The target is the bacterial addiction module toxin RelE.

Target sequence: MLTIAEVPEYIRRAEKLLTEAERREILDYLAANPKAGDIMEGTGGVRKLRWGRQSRGKSGGVRIIYYFHSDLMPLYLLTMFAKNERANLSRAERNELAGLVDMLVAAWLDR

Starting binder sequence: DDDDEDNEVTAAFLLKIRKYGRMKRAADKFKKKHKGKKARKAAKKLLADYAVKILFLDQRKGSDSLEELQKALEKELKKFKKNLKKIAKKYAKQ

Modelled complex:
Amino acid sequence: MLTIAEVPEYIRRAEKLLTEAERREILDYLAANPKAGDIMEGTGGVRKLRWGRQSRGKSGGVRIIYYFHSDLMPLYLLTMFAKNERANLSRAERNELAGLVDMLVAAWLDR
Amino acid sequence: DDDDEDNEVTAAFLLKIRKYGRMKRAADKFKKKHKGKKARKAAKKLLADYAVKILFLDQRKGSDSLEELQKALEKELKKFKKNLKKIAKKYAKQ
């Protein structure tokens, strides 16, 4: 069973944007499909999952940013946003994120 | 399918990425000045510890504002730089 860890940024966003039932659906889905999100170029494997709410008309969905390495460490839910609450990463910032997740892997797997 | 979504995060998460970047650059400068394997390994370990600290920094305990998060992140950067200086002193042969 894959362990999923929610960092505080994700929790804050999820509490603002989703019901508890929707939060559970995401957890169940990612536990079964950890590679479903598309890899963000230059980030060392950070993924973006579009979580659609099509049955809700014009509300649109959210984007879930997460990192999955392997079953040897938790899948990390990093942040979440709706379309109107976003900031772009430059190439340099994507490389910095890649370094950050490399250190997360080292903290778990090099011990 | 929105156009510019592939490189997007939140403003709060971007602040964390940028602060990690400053720590990484300080560690890179440290490694240029200190060629010893022990000092470099200690600096890498310190950077890994702070990467985890940044990810789990919880701004909710003080305020939801980005200003409070920036203040907390700057405090962590100052601690990180202070600890790099301690590593330099520990492994300096003078």
């Amino acid at each position: 069973m894959l362990t999923i860890a929610e960092v505080p940024e994700y929790i804050r966003r999820a509490e603002k944007l989703l019901t508890e039932a929707e939060r559970r659906e995401i957890l169940d889905y990612l536990a079964a499909n950890p590679k479903a999100g598309d890899i963000m170029e230059g980030t060392g494997g950070v993924r973006k999952l579009r979580w659609g709410r099509q049955s809700r008309g014009k509300s649109g969905g959210v984007r879930i940013i997460y990192y999955f390495h392997s079953d040897l460490m938790p899948l990390y839910l990093l942040t979440m946003f709706a379309k109107n609450e976003r900031a772009n990463l430059s190439r340099a910032e994507r490389n910095e994120l890649a370094g950050l997740v490399d250190m997360l892997v080292a903290a778990w797997l090099d011990r | 399918d929105d156009d510019d979504e592939d490189n997007e995060v939140t403003a709060a998460f971007l602040l964390k990425i940028r602060k990690y970047g400053r720590m990484k650059r300080a560690a890179d400068k440290f490694k240029k000045k200190h060629k010893g394997k022990k000092a470099r390994k200690a600096a890498k370990k310190l950077l890994a510890d702070y990467a985890v600290k940044i990810l789990f920094l919880d701004q909710r305990k003080g305020s939801d504002s980005l200003e409070e998060l920036q203040k907390a992140l700057e405090k962590e950067l100052k601690k990180f730089k202070k600890n790099l200086k301690k590593i330099a002193k520990k492994y300096a042969k003078q």

All structures and binding effects here are model predictions, and experiments might show something different.

The first mutant changes the binder's aspartate 1 to asparagine, glutamate 8 to leucine, arginine 18 to glutamine and aspartate 64 to glutamate. Predicted binding is essentially unchanged, and the starting design remains the parent. Loop residue 8 gives up its salt bridge to the target's Arg86 but still lies against Phe81 and Arg86, and now Asn88. In helix 1, Gln18 holds the target's Glu93 by a hydrogen bond instead of a salt bridge. Glu64 loses a bridge to the target's Arg12, while residue 1 makes no lasting contact in either form. These charge pairs appear dispensable, or the new contacts compensate.

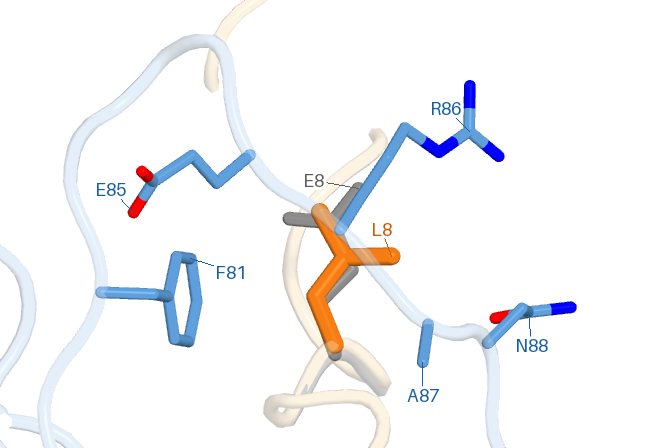
Glutamate 8 to leucine near the target's Phe81, Arg86 and Asn88, with the old side chain gray, the new one orange and target residues blue. In every panel, a dashed line is a polar contact in that particular model; the description keeps to bonds found in a majority of the models.

Changing aspartate 6 to serine and isoleucine 17 to tyrosine is predicted to impair binding severely. Loop residue 6 loses its salt bridge to the target's Lys48. Ile17, in helix 1, nestles among the target's Leu89, Glu93, Glu96 and Leu97, whereas tyrosine reaches only Glu96 and Gly99. The binder shifts, and its Asn7 loses a backbone hydrogen bond to the target's Leu89. The ring may be too bulky for this site.

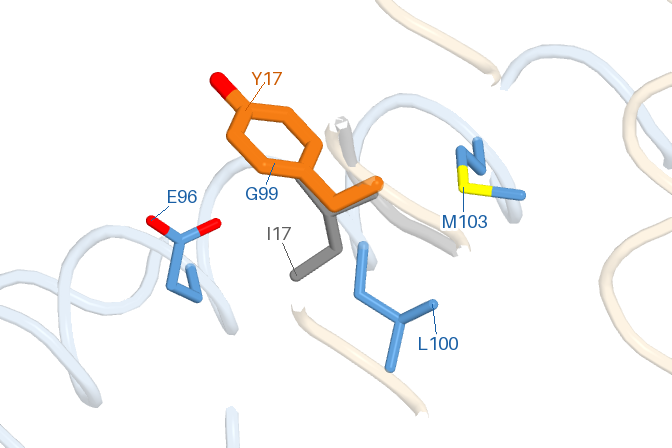
Isoleucine 17 to tyrosine near the target's Glu96 and Gly99, with the old binder laid onto the new pose.

With glutamate 8 to aspartate and tyrosine 20 to arginine, the modelled interface deteriorates sharply. Asp8 keeps the bridge to the target's Arg86 and adds a hydrogen bond to Asn88. Arg20, in helix 1, no longer covers the target's Leu100 and Met103 as tyrosine does. It pairs with Glu96, which loses its bridge to the binder's Arg25. Uncovering that hydrophobic surface is the likelier cost.

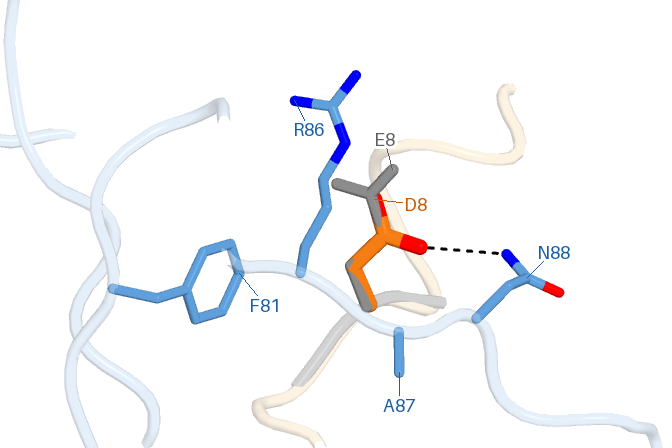
Glutamate 8 to aspartate beside the target's Phe81, Arg86, Ala87 and Asn88.

The next mutant combines aspartate 2 to glutamine, aspartate 6 to serine, arginine 25 to tyrosine and alanine 51 to isoleucine. It is predicted to impair binding greatly. Residue 2 stays clear of the target, but the salt bridges from residue 6 to the target's Lys48 and from helix 1 residue 25 to Glu96 vanish. In helix 2, Ile51 touches the target's Leu100 as well as Met103, yet the binder's Ala48 parts from Met103 and its Asp58 from Arg12. The larger side chain may prop the helix away.

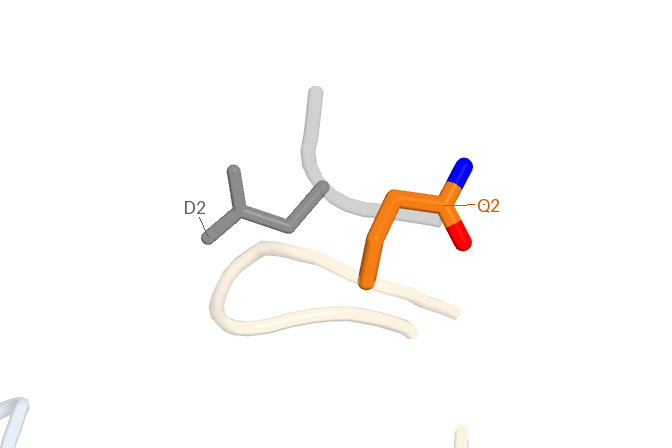
Aspartate 2 to glutamine, with the old binder laid onto the new pose and no target residue close enough to draw.

Aspartate 6 to asparagine, together with valine 9 to glycine, is predicted to improve binding. These loop residues give up a salt bridge to the target's Lys48, a backbone hydrogen bond to Ala87 and contact with Leu89, and the binder's Asn7 and Glu8 also lose their grip. As the binder shifts, its Ala12 and Lys16 meet the target's Glu9, and its Ala48 reaches Ala106. A looser loop may let the helices settle differently, though the contacts do not clearly explain the gain. This mutant becomes the parent.

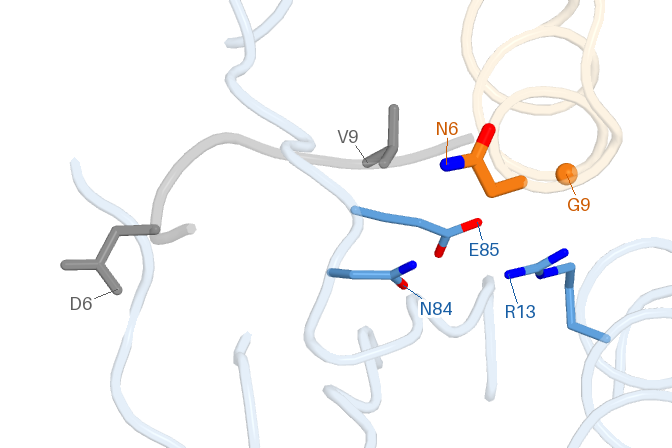
Valine 9 to glycine and aspartate 6 to asparagine near the target's Arg13, Asn84 and Glu85, with the old binder laid onto the new pose.

When isoleucine 17 to tyrosine is paired with arginine 25 to glutamate, the modelled interface deteriorates drastically. The binder cannot be placed reliably, so its new contacts are unknown. In the parent, Ile17 rests on the target's Glu96 and Leu97, and Arg25 pairs with Glu96. Glutamate could turn that attraction into repulsion.

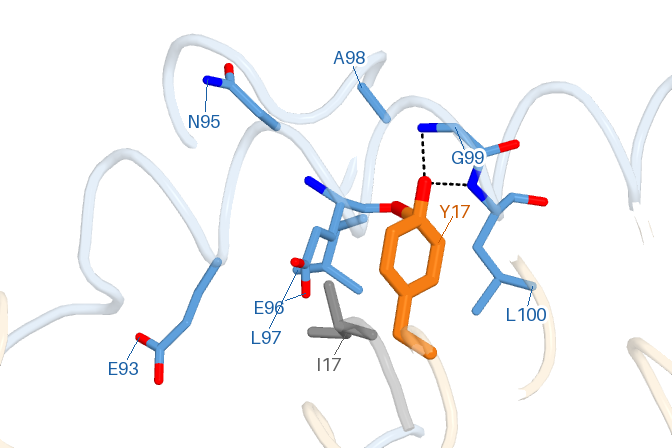
Isoleucine 17 to tyrosine, with the target's Glu93, Glu96, Leu97 and Leu100 among the residues drawn.

Another mutant carries isoleucine 17 to phenylalanine, tyrosine 20 to aspartate, leucine 47 to phenylalanine and phenylalanine 56 to tyrosine. The set is predicted to impair binding heavily, and the binder sits differently. Residues 17 and 20 both lose hold of the target. In helix 2, Phe47 adds the target's Ala107 to its Met103 contact, and residue 56 leaves Val7 and Tyr76 for Glu9 and a hydrogen bond to the Leu78 backbone. These gains apparently cannot replace the hydrophobic contacts of helix 1.

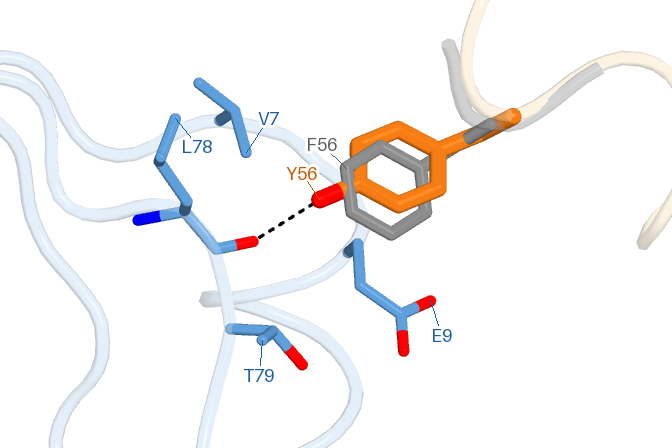
Phenylalanine 56 to tyrosine near the target's Val7, Glu9, Leu78 and Thr79, with the old binder laid onto the new pose.

Isoleucine 17 to glutamine, leucine 55 to valine, aspartate 58 to threonine and glutamine 59 to lysine together leave predicted binding about level, and the parent is retained. The binder adopts another orientation, in which Gln17 only grazes the target's Met103. Residue 55, in helix 2, trades the target's Leu78 and Leu104 for Glu96 and Met103 while keeping Leu100. Loop residues 58 and 59 release the target's Arg12. The rearrangement may offset these losses, so it says little about any one mutation in the parent's orientation.

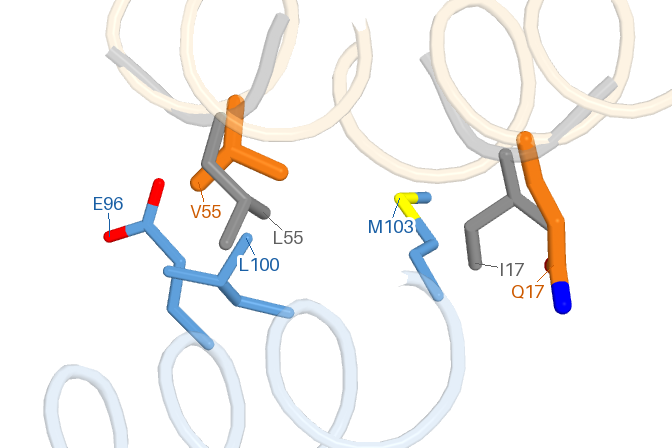
Leucine 55 to valine and isoleucine 17 to glutamine near the target's Glu96, Leu100 and Met103, with the old binder laid onto the new pose.

Leucine 14 to glutamate with leucine 55 to glutamine is predicted to impair binding severely, and no dependable arrangement emerges. The parent's Leu14, in helix 1, lies against the target's Glu93, which could repel a glutamate. Its Leu55 sits among the target's Leu78, Leu100 and Leu104, where a polar amide would probably lack hydrogen bond partners.

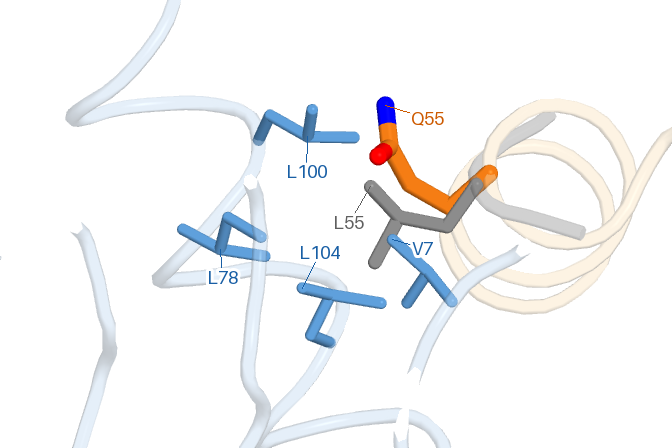
Leucine 55 to glutamine, shown with the target's Val7, Leu78, Leu100 and Leu104.

Combining leucine 55 to glutamine with glutamine 59 to aspartate also makes the modelled interface deteriorate sharply, leaving the binder's position uncertain. The parent's Gln59 hydrogen bonds to the target's Arg12 through its backbone, which aspartate could in principle do too. Suspicion therefore falls on Gln55, shared with the previous mutant, although it is never tested alone.

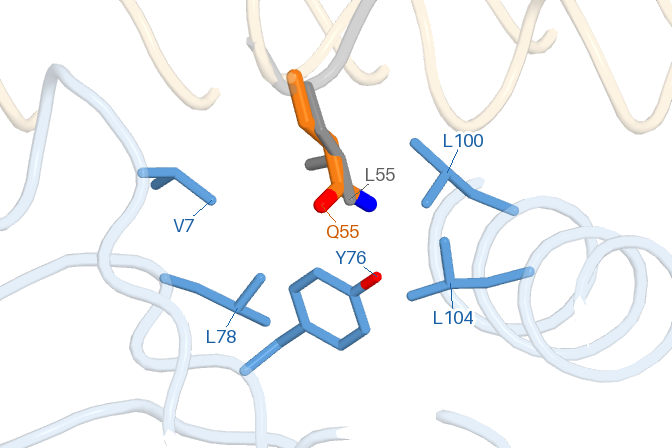
Leucine 55 to glutamine near the target's Leu78, Leu100 and Leu104, with the mutant laid onto the earlier design's pose.

Next come lysine 16 to aspartate, tyrosine 20 to phenylalanine, arginine 25 to methionine and leucine 47 to arginine. Together they are predicted to impair binding greatly, with no trustworthy placement of the binder. The mutations remove the partners of the target's Glu9 and Glu96, the binder's Lys16 and Arg25, and put a charge where Leu47 meets the target's Met103. Phenylalanine could plausibly still cover the target's Leu100 and Met103, but its own effect cannot be separated.

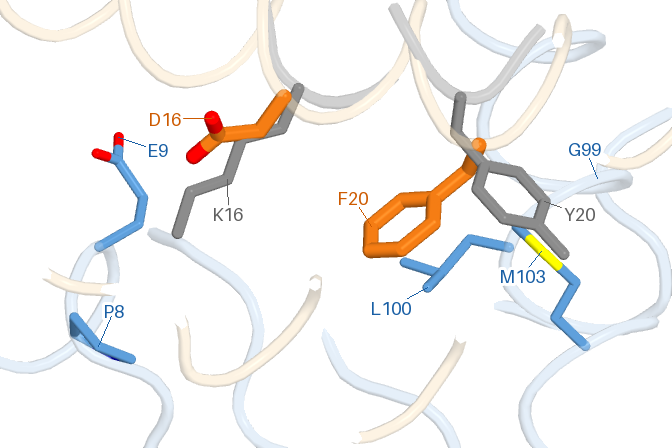
Tyrosine 20 to phenylalanine and lysine 16 to aspartate, shown with the target's Glu9, Leu100 and Met103.

The modelled interface deteriorates with leucine 47 to valine and arginine 60 to leucine, though less steeply. Val47 still touches the target's Met103. Loop residue 60 loses its contact with the target's Arg12, which also removes a close pair of like charges, and the binder's Asn6 and Ile17 gain contacts with Arg13 and Glu93. The contacts offer no clear cause, though valine is shorter than leucine and less suited to a helix.

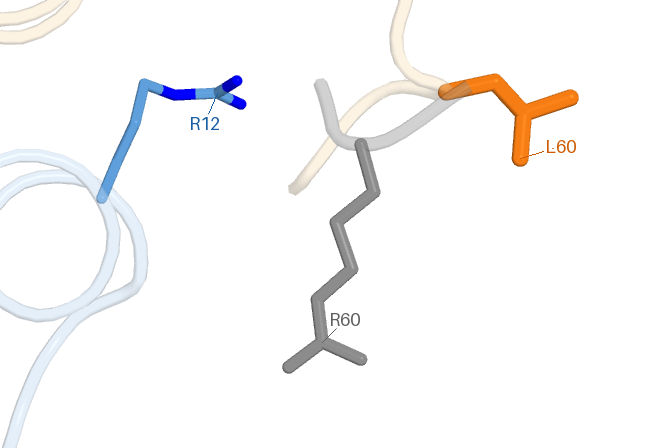
Arginine 60 to leucine beside the target's Arg12.

A mutant with alanine 12 to valine and tyrosine 20 to aspartate is predicted to impair binding drastically, and how it would dock is unclear. Valine adds bulk in helix 1 where Ala12 meets the target's Glu9. Aspartate replaces the ring over the target's Leu100 and Met103 with a small charged group, probably a poor match for that nonpolar patch.

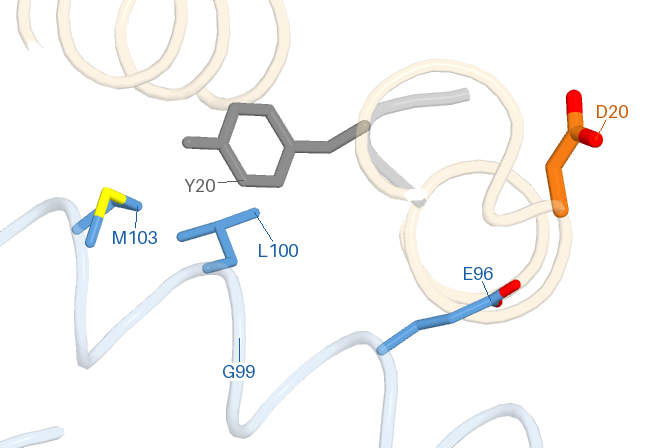
Tyrosine 20 to aspartate near the target's Glu96, Leu100 and Met103, with the mutant laid onto the earlier design's pose.

With asparagine 7 to serine, glutamate 8 to serine, glycine 9 back to valine and phenylalanine 56 to glutamine, the modelled interface improves. The binder shifts and its largely detached loop docks again. Ser7 and Val9 make backbone hydrogen bonds to the target's Leu89 and Ala87, and Val9 also leans on Leu89. Ser8 lies against the target's Phe81 and Arg86 and hydrogen bonds to Asn88, while the binder's Thr10 bonds to Glu9 and Thr79. These gains seem to outweigh the weaker contact of Gln56 with the target's Val7 and Tyr76, and the release of Glu9 by the binder's Ala12 and Lys16. All four mutations pass into the new parent.

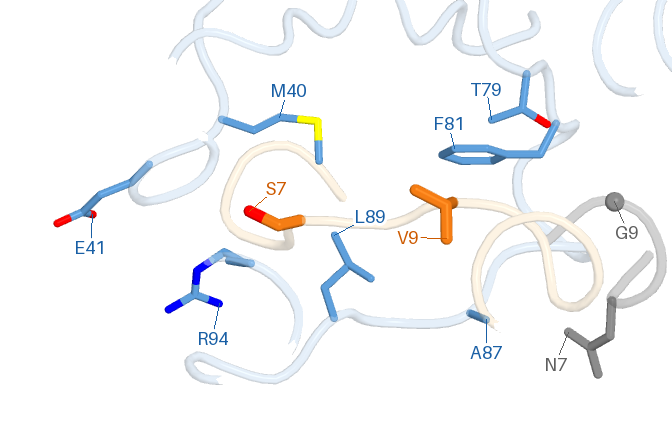
Glycine 9 to valine and asparagine 7 to serine near the target's Phe81, Ala87 and Leu89, with the old binder laid onto the new pose.

Isoleucine 17 to threonine plus serine 63 to alanine is predicted to impair binding strongly. Thr17 still touches the target's Glu96 and Leu97, and loop residue 63 loses only a glancing contact with Arg12. Such small changes do not explain the drop, although threonine offers Leu97 less nonpolar surface.

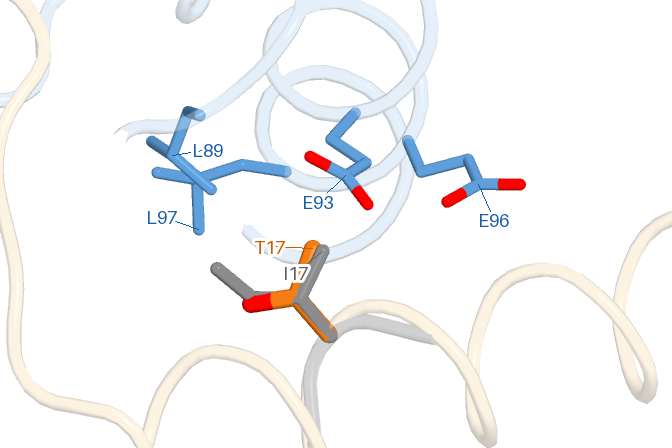
Isoleucine 17 to threonine among the target's Leu89, Glu93, Glu96 and Leu97.

After isoleucine 17 to histidine, leucine 47 to tyrosine, alanine 51 to tryptophan and glutamine 59 to aspartate, the modelled interface deteriorates severely. The binder finds no reliable position. Large rings replace two residues that meet the target's Met103, and a polar ring replaces the isoleucine against Leu97, so crowding is plausible. The parent's Gln59 only brushes the target's Arg12.

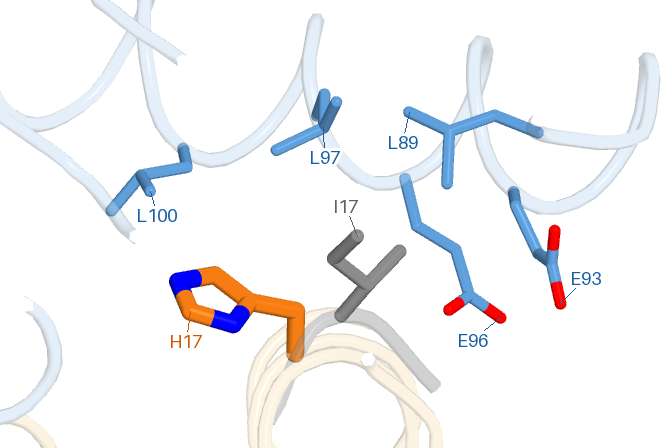
Isoleucine 17 to histidine, shown with the target's Leu89, Glu93, Glu96, Leu97 and Leu100.

The best design has Asn6, Ser7, Ser8 and Gln56 in place of the starting residues, with Val9 restored. It is predicted to bind better than the starting design, and its interface is modelled with confidence.

Final binder sequence: DDDDENSSVTAAFLLKIRKYGRMKRAADKFKKKHKGKKARKAAKKLLADYAVKILQLDQRKGSDSLEELQKALEKELKKFKKNLKKIAKKYAKQ

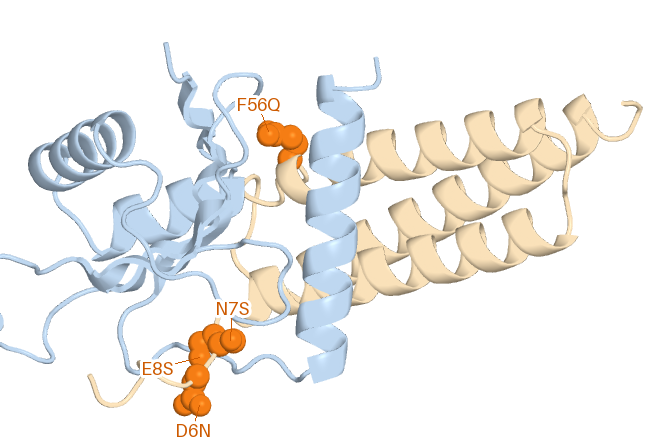
The final complex, with the target pale blue, the binder pale orange and side chains that differ from the start as orange spheres.

The predictions favor a binder that covers the target's Leu78, Leu97, Leu100, Met103 and Leu104 with well-fitted, largely nonpolar side chains. On the binder, that means aromatic Phe13 and Tyr20, aliphatic Ile17, Leu47 and Leu55, and small Ala48 and Ala51. They also favor a loop at binder positions 7 to 10 that pairs its backbone with the target's Ala87 and Leu89, with small hydroxyl side chains at 8 and 10. At the rim, the binder's Arg18, Arg25, Lys44 and Asp58 complement the target's Glu93, Glu96, Asp110 and Arg12. Every mutant lacking Arg25 fares much worse, whereas the salt bridges of binder residues 6 and 8 appear expendable, as does the ring at 56.

The changes to avoid in the binder are rings or threonine at 17, charges at 20, added bulk at 51 and glutamine at 55. Since every mutant carries several mutations, these preferences are inferred from combinations and none is established for a single position.